# A minibinder for the UPF0102 protein AMJAP_0895

The target is the UPF0102 protein AMJAP_0895, from Gammaproteobacteria.

Target sequence: MDRQKIGKDAEQNALNYLTKQGLKLIEKNYRCRFGEIDLIMRHEDHLVFVEVRSRRHQQWGGASLSVDSRKQKKLIKTAGYFLSQQKSSNLPICRFDVVAFEANKDNGSGDSCPIWYKDAFRPEATF

Starting binder sequence: MDKKELIMLLFVVFMEEEEDNEEVYSPASFVRYLKKIGLEEALKVFDRLAKKKPELQKYRKEFEEVIKQ

Computed backbone of the complex, before any changes:
């Protein structure tokens, strides 16, 4: 079974879904030495870092739909590095969203439906 | 210079120049880490970063003030 293909299909489906909700794509599959971000999008005045979770992804890490603390820290660090590489005098308002595909996962098969968790977690304030 | 701007700058240099540290993933966690290791050790970190980016040296007192808060 090609798990990379399933993950890429879920990412594309999330992108299509979020685009229909009015978000604009900035970058897809951003990588740096600290980690990866599935989608980076703009929603009004917010820069949105998106984690995509699929039924295959959930099976790898168990049944939880939440993003665990270690993954949150990795996403925050990766997002911070992305921002540090931008040539801008103003830091945008940022948030972290999760899109999950699990509508029929528990007891059968069928078409996946996205669940969009806006502002799923927040970085701690500096001081 | 704004103290928040100084911390952001130092955090970026720390990410680029120091070994990966799981405790340090944001400016807030960076300050928490520096306060945890104590002022003496935090100043050693600052001095290492200033060796890499000498323009930082003039902010040593401001950095010290942030850690002491």

All structures and binding effects here are model predictions, and experiments might show something different.

## The first helix and the central loop

The first variant makes the substitution K4->L in the binder's first helix, and it is disfavored by the calculation. In the starting design, K4 lies against target F127. With leucine, the binder cannot be placed reliably on the target, so there are no new contacts to compare. Leucine may look like a natural partner for an aromatic ring, but it lacks lysine's reach and charge, and either could matter. The starting sequence remains the working design.

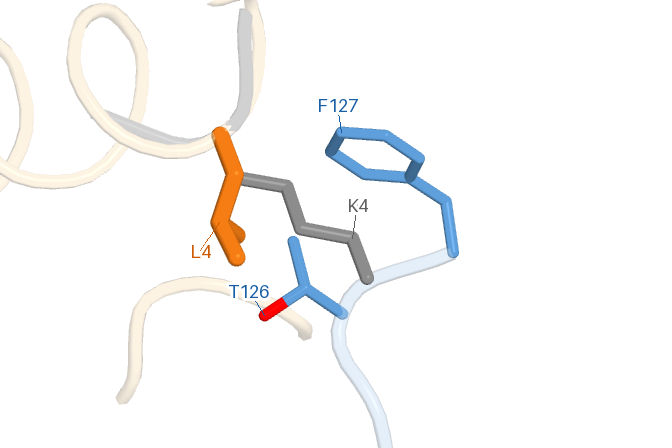
K4->L beside target T126 and F127, with the old side chain in gray, the new one in orange and target residues in blue. Only one of the repeated predictions is pictured each time, with dashes for its possible hydrogen bonds; some don't hold up in repeat predictions, and the text doesn't count them.

One position along, E5->K is predicted to boost binding. The glutamate has no lasting partner, whereas the lysine hydrogen-bonds to the backbone of target L83, Q86 and S88 and rests against S89 and L91. Here a target helix gives way to a loop, and exposed carbonyl oxygens at such a helix end probably suit a positive amino group. Binder M8, L9 and V31 also gain contacts, while binder Y25 loses a backbone hydrogen bond to target K77. K5 enters the working design.

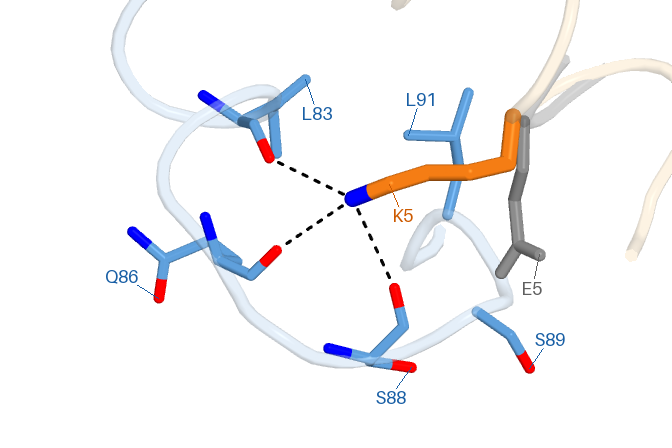
E5->K with target L83, Q86, S88, S89 and L91.

With V24->I, in the central loop between the binder's first two helices, the modelled interface improves. Both side chains only graze target K77, so their own contacts do not explain the gain. The neighboring binder Y25, however, gains contact with target I76 and K77, suggesting that isoleucine helps position the loop. I24 is carried forward.

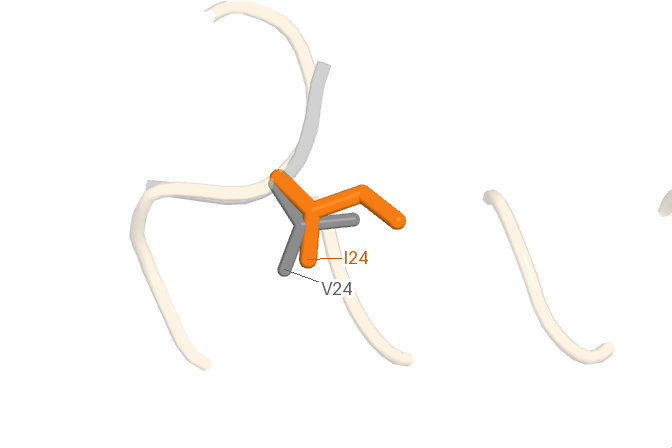
V24->I, with no target residue close enough to be drawn.

## The N-terminus and the approach to the second helix

Combining D2->S near the N-terminus with A28->R in the second helix gives a predicted gain. Serine keeps the backbone-to-backbone hydrogen bond with target S89, though aspartate's contact with target N90 is absent. At position 28, alanine's contact with target A125 gives way to a hydrogen bond from arginine to the backbone of target P123, and binder Y25 now touches target E124. Arginine's length and charge plausibly suit this acidic neighborhood, but the credit cannot be divided between the substitutions. Both join the working design.

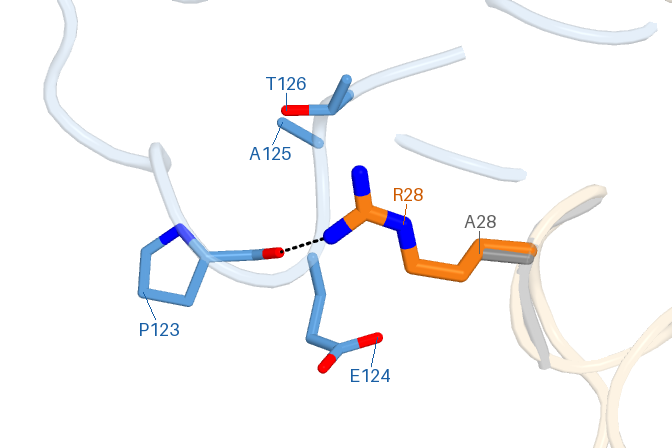
A28->R with target P123, E124, A125 and T126.

S2->N is predicted to diminish binding. Asparagine forms a hydrogen bond to target N90 in place of the backbone pairing between serine and target S89. The larger side chain may seat the end of the chain less comfortably, although the exchange of bonds does not establish the cause. S2 stays.

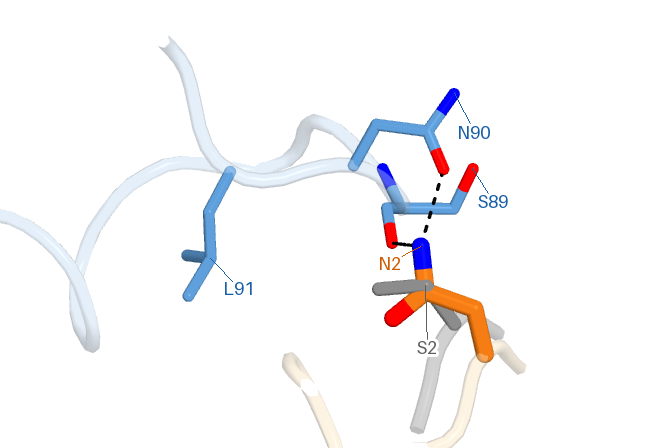
S2->N beside target S89, N90 and L91.

When D20->F in the central loop is paired with R28->S, the modelled interface deteriorates sharply. D20 forms a salt bridge with target K77, while phenylalanine finds no stable partner. The short serine loses arginine's hydrogen bond to target P123 and only skims that loop. Binder Y25 also loses contact with target E124, and a new contact between binder E16 and target R33 does not compensate. Either substitution could be responsible, and neither is kept.

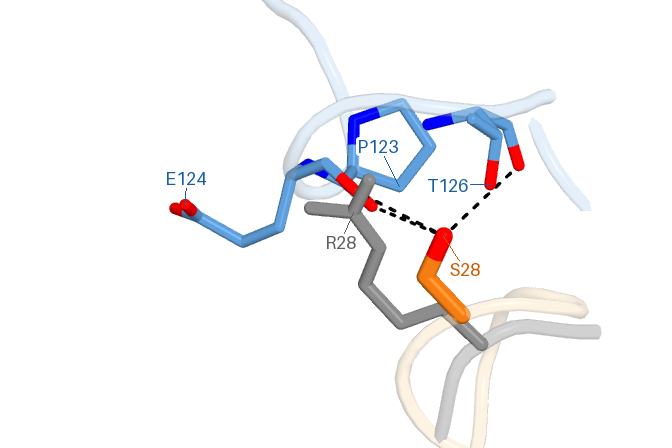
R28->S with target P123, E124 and T126.

Y25->N, also in the central loop, produces a large predicted loss. Tyrosine lies across K73, I76 and K77 of a target helix, and it both touches and hydrogen-bonds to target E124. Asparagine retains only the K73 contact, and gains elsewhere, including a salt bridge from binder E16 to target R33, fail to offset the change. Tyrosine probably suits this site because its ring covers nonpolar surface, including the lysines' carbon chains, while its hydroxyl can serve a polar partner. Y25 is retained.

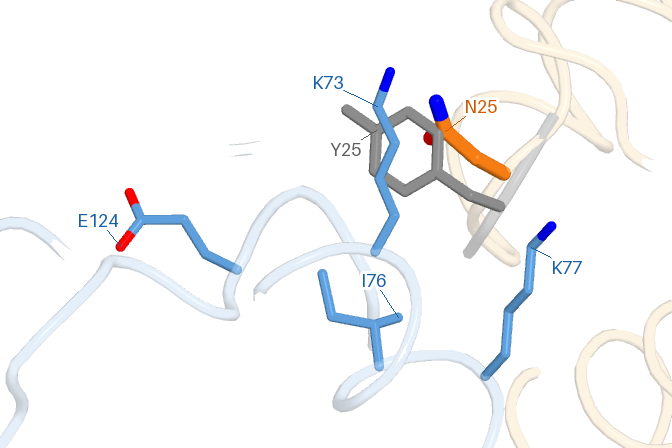
Y25->N among target K73, I76, K77 and E124.

## The nonpolar face of the first helix

M8->L is favored by the calculation. Methionine sits among target G80, L83, L91 and F127, and leucine keeps all these neighbors while adding target S84. The site is largely nonpolar, with glycine leaving room on the target helix. Branched leucine may fill that space better, and it has less flexibility to give up on binding. The working design takes L8.

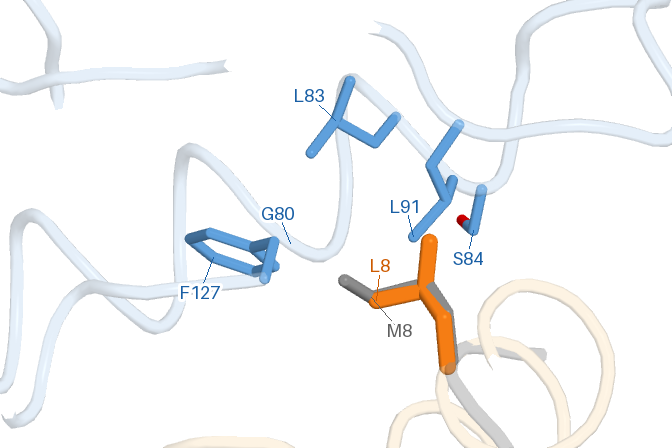
M8->L among target G80, L83, S84, L91 and F127.

Next door, L9->P is predicted to diminish binding greatly. Leucine leans on target S84, whereas proline holds no consistent contact. The binder shifts, and its S2 loses both the hydrogen bonding to target S89 and the contact with target N90. Proline lacks the amide hydrogen that a helix needs, so distortion of the first helix is a likely reason for effects this far away. L9 stays.

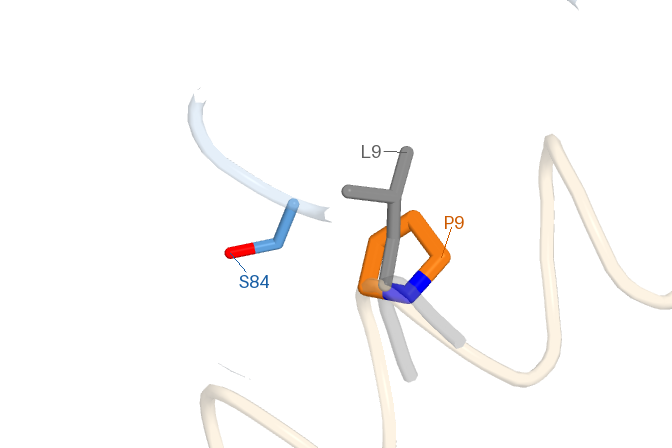
L9->P beside target S84.

The variant carrying M15->G and E18->D shows a predicted loss. M15, late in the first helix, rests against target F34 and K77, but glycine keeps only a trace of the F34 contact. In the loop, E18 has no regular partner and aspartate scarcely reaches target K77. Other binder loop residues gain contacts, while S2, K4 and L8 lose some. Removing a nonpolar side chain and loosening the helix is a plausible cause, though glycine is not tested alone. Both substitutions are dropped.

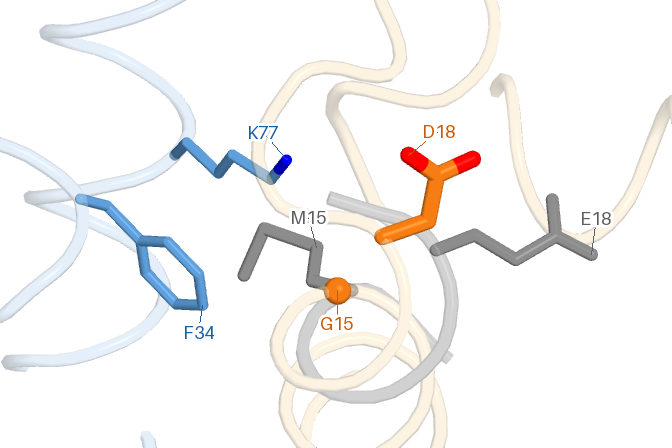
M15->G and E18->D with target F34 and K77.

## The central loop and the target's C-terminal stretch

N21->L leaves predicted binding about the same. Asparagine makes only glancing contact with target K77, and leucine has no persistent partner, as fits a position at the edge of the interface. Contacts from binder L8 to target F127 and from binder Y25 to target E124 lapse without evident cost. The working design keeps N21.

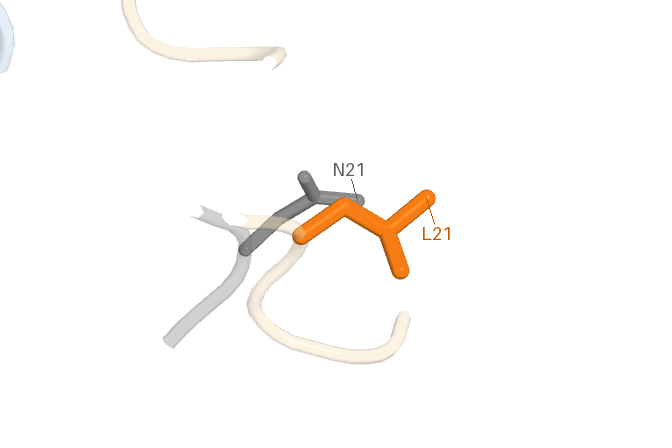
N21->L, with no target residue near enough to be shown.

Together, Y25->R and R28->M are strongly disfavored by the calculation. Arginine at 25 still touches target K73 and hydrogen-bonds to Q72, but gives up target I76, K77 and E124. Methionine at 28 meets target A125 instead of P123 and E124. Neither position now engages E124, and new bonds from binder D20 and N21 to target K73 do not rescue the variant. The outcome echoes the earlier replacement of Y25, although methionine may contribute. Neither substitution is adopted.

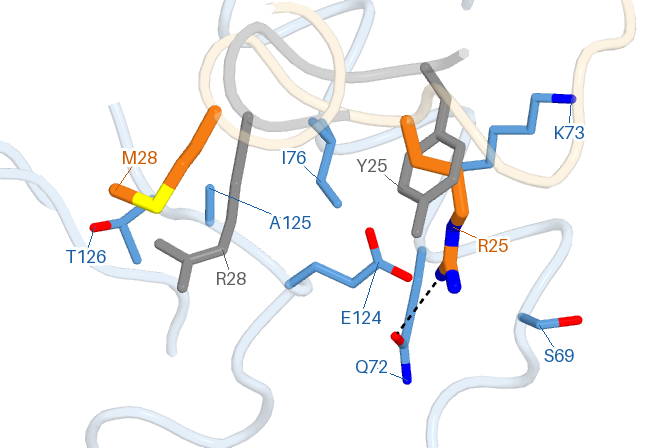
Y25->R and R28->M with target residues including Q72, K73, I76, E124 and A125.

After R28->K, the modelled interface is about as good as before. Lysine hydrogen-bonds to target T126 instead of lying along P123 and E124. The salt bridge from binder R32 to target E124 disappears, and one forms between binder E22 and target R70. These changes may balance, suggesting that either long, positive side chain can serve here. R28 stays.

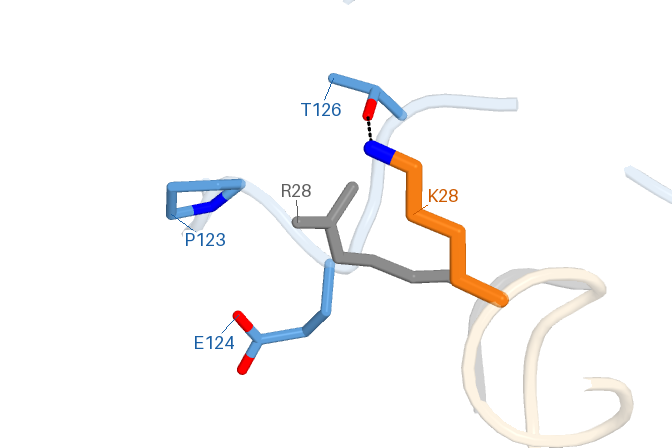
R28->K beside target P123, E124 and T126.

## Around the target helix and its neighboring loops

K5->T and L8->Y, both in the first helix, bring a large predicted loss. In the working design, K5 bonds to the backbone at the end of the target helix, and L8 occupies the nonpolar site beside target G80. The variant has no dependable placement, so its contacts cannot be read. Threonine may be too short and tyrosine too bulky, but this pair cannot separate those ideas. The working design is unchanged.

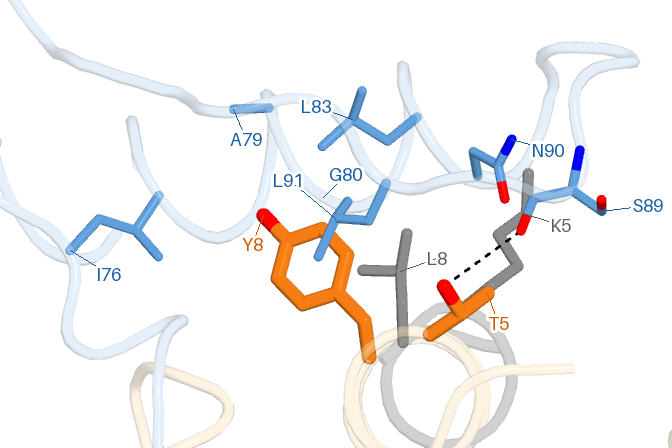
K5->T and L8->Y with target residues including G80, L83, S89 and L91.

At the binder's tip, M1->Q makes no appreciable difference to predicted binding. Methionine just brushes target S89, and glutamine lightly meets target S89, N90 and L91. Binder S2 loses its hydrogen bonds to S89 and its contact with N90. Those interactions therefore seem dispensable here, which cautions against blaming the S2->N result on the lost backbone bond alone. M1 is kept.

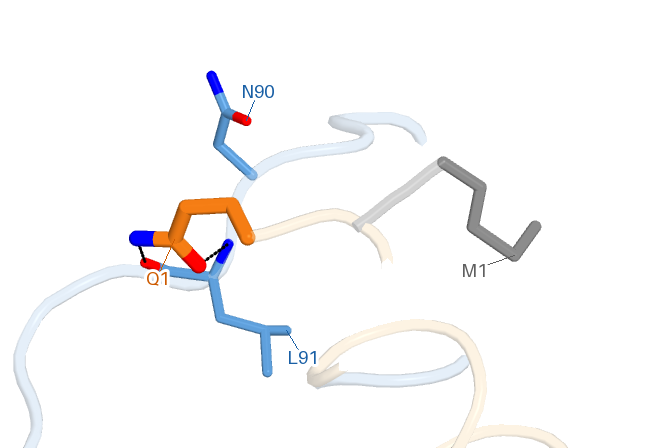
M1->Q near target N90 and L91.

With S26->V, just before the second helix, the modelled interface deteriorates markedly. Serine hardly engages target I76 and E124, while valine presses against target I76 and A125. Binder E16 and R28 gain contacts too, but binder Y25, S2 and K4 lose their packing with target E124, N90 and L91, respectively. The branched side chain may crowd this junction, or the helix may miss serine's ability to cap its first turn. Added contact need not mean a better fit, and S26 remains.

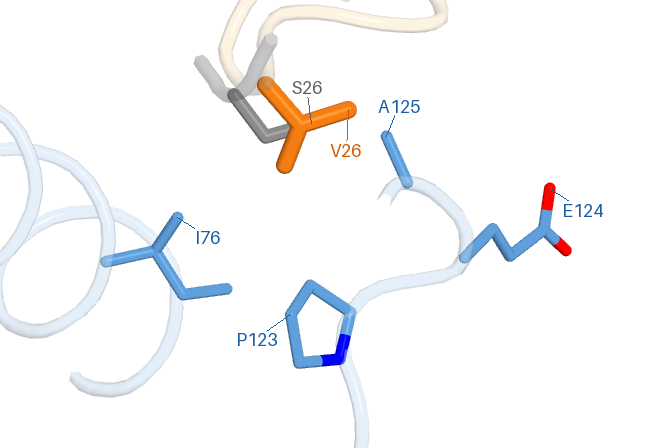
S26->V with target I76, P123, E124 and A125.

The combination of K5->N and D20->F is heavily disfavored by the calculation. Beforehand, K5 bonds to the backbone of target L83, Q86 and S88, whereas D20 by now only grazes target K77. Afterward, no trustworthy bound arrangement emerges. The old contacts point toward the lysine as the greater sacrifice, but D20->F also appears in an earlier large predicted loss and cannot be cleared. Both are set aside.

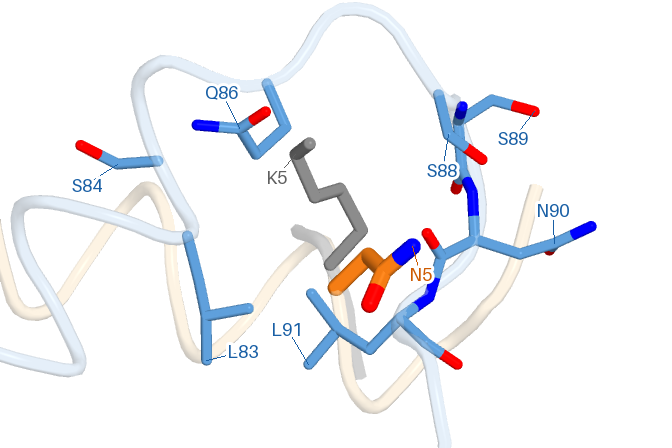
K5->N with target residues including L83, Q86, S88, S89 and L91.

On its own, K5->T is predicted to diminish binding severely. The binder again cannot be positioned with any certainty. Threonine is uncharged and probably too short to reach the target backbone at L83, Q86 and S88 as lysine does. This substitution is thus sufficient for a large predicted loss, which leaves the effect of L8->Y in the earlier pair unknown. K5 stays.

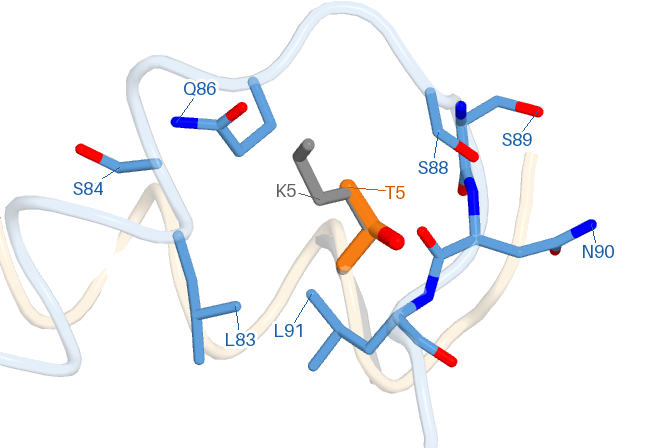
K5->T beside target L83, S84, Q86, S88, S89, N90 and L91.

## The whole interface

The best design of the series carries D2->S, E5->K, M8->L, V24->I and A28->R. The calculation favors it strongly over the start and models its interface with confidence.

Final binder sequence: MSKKKLILLLFVVFMEEEEDNEEIYSPRSFVRYLKKIGLEEALKVFDRLAKKKPELQKYRKEFEEVIKQ

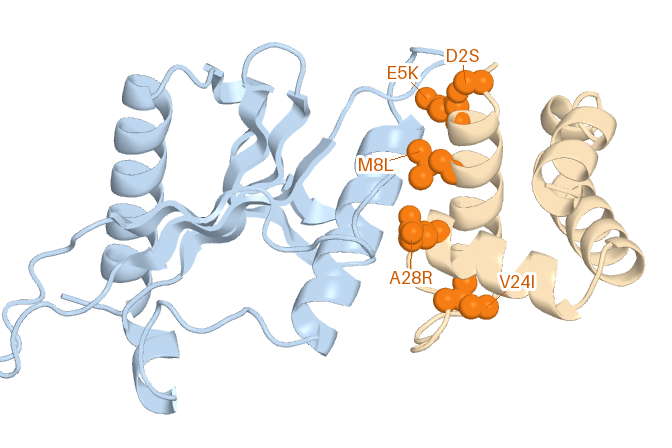
The whole final complex, with the target in pale blue, the binder in pale orange and side chains that differ from the start as orange spheres.

On the binder's first helix, the predictions favor lysine at 5, reaching the backbone of target L83, Q86 and S88, and leucine at 8, filling the site formed by target G80, L83, S84, L91 and F127. Binder L9, V12 and M15 extend this nonpolar face across target S84, Y81, K77 and F34, although V12 is never varied. Lysine is preferred to leucine at 4, and serine to asparagine at 2.

Further along the binder, the predictions favor tyrosine at 25, bridging the target helix and E124, flanked by isoleucine at 24 and a small serine at 26. Arginine or lysine suits position 28, next to the target's C-terminal loop. Salt bridges from binder E22 to target K73 and from binder R32 to target E124 border this patch, though neither is tested directly. Binder positions 1 and 21 tolerate the substitutions tried.

The calculations argue against shortening K5, putting proline at 9, trading the ring at 25 for a nonaromatic polar side chain, or placing valine at 26. Glycine at 15, phenylalanine at 20 and serine or methionine at 28 also warrant caution, with the reservation that each is seen only alongside another substitution.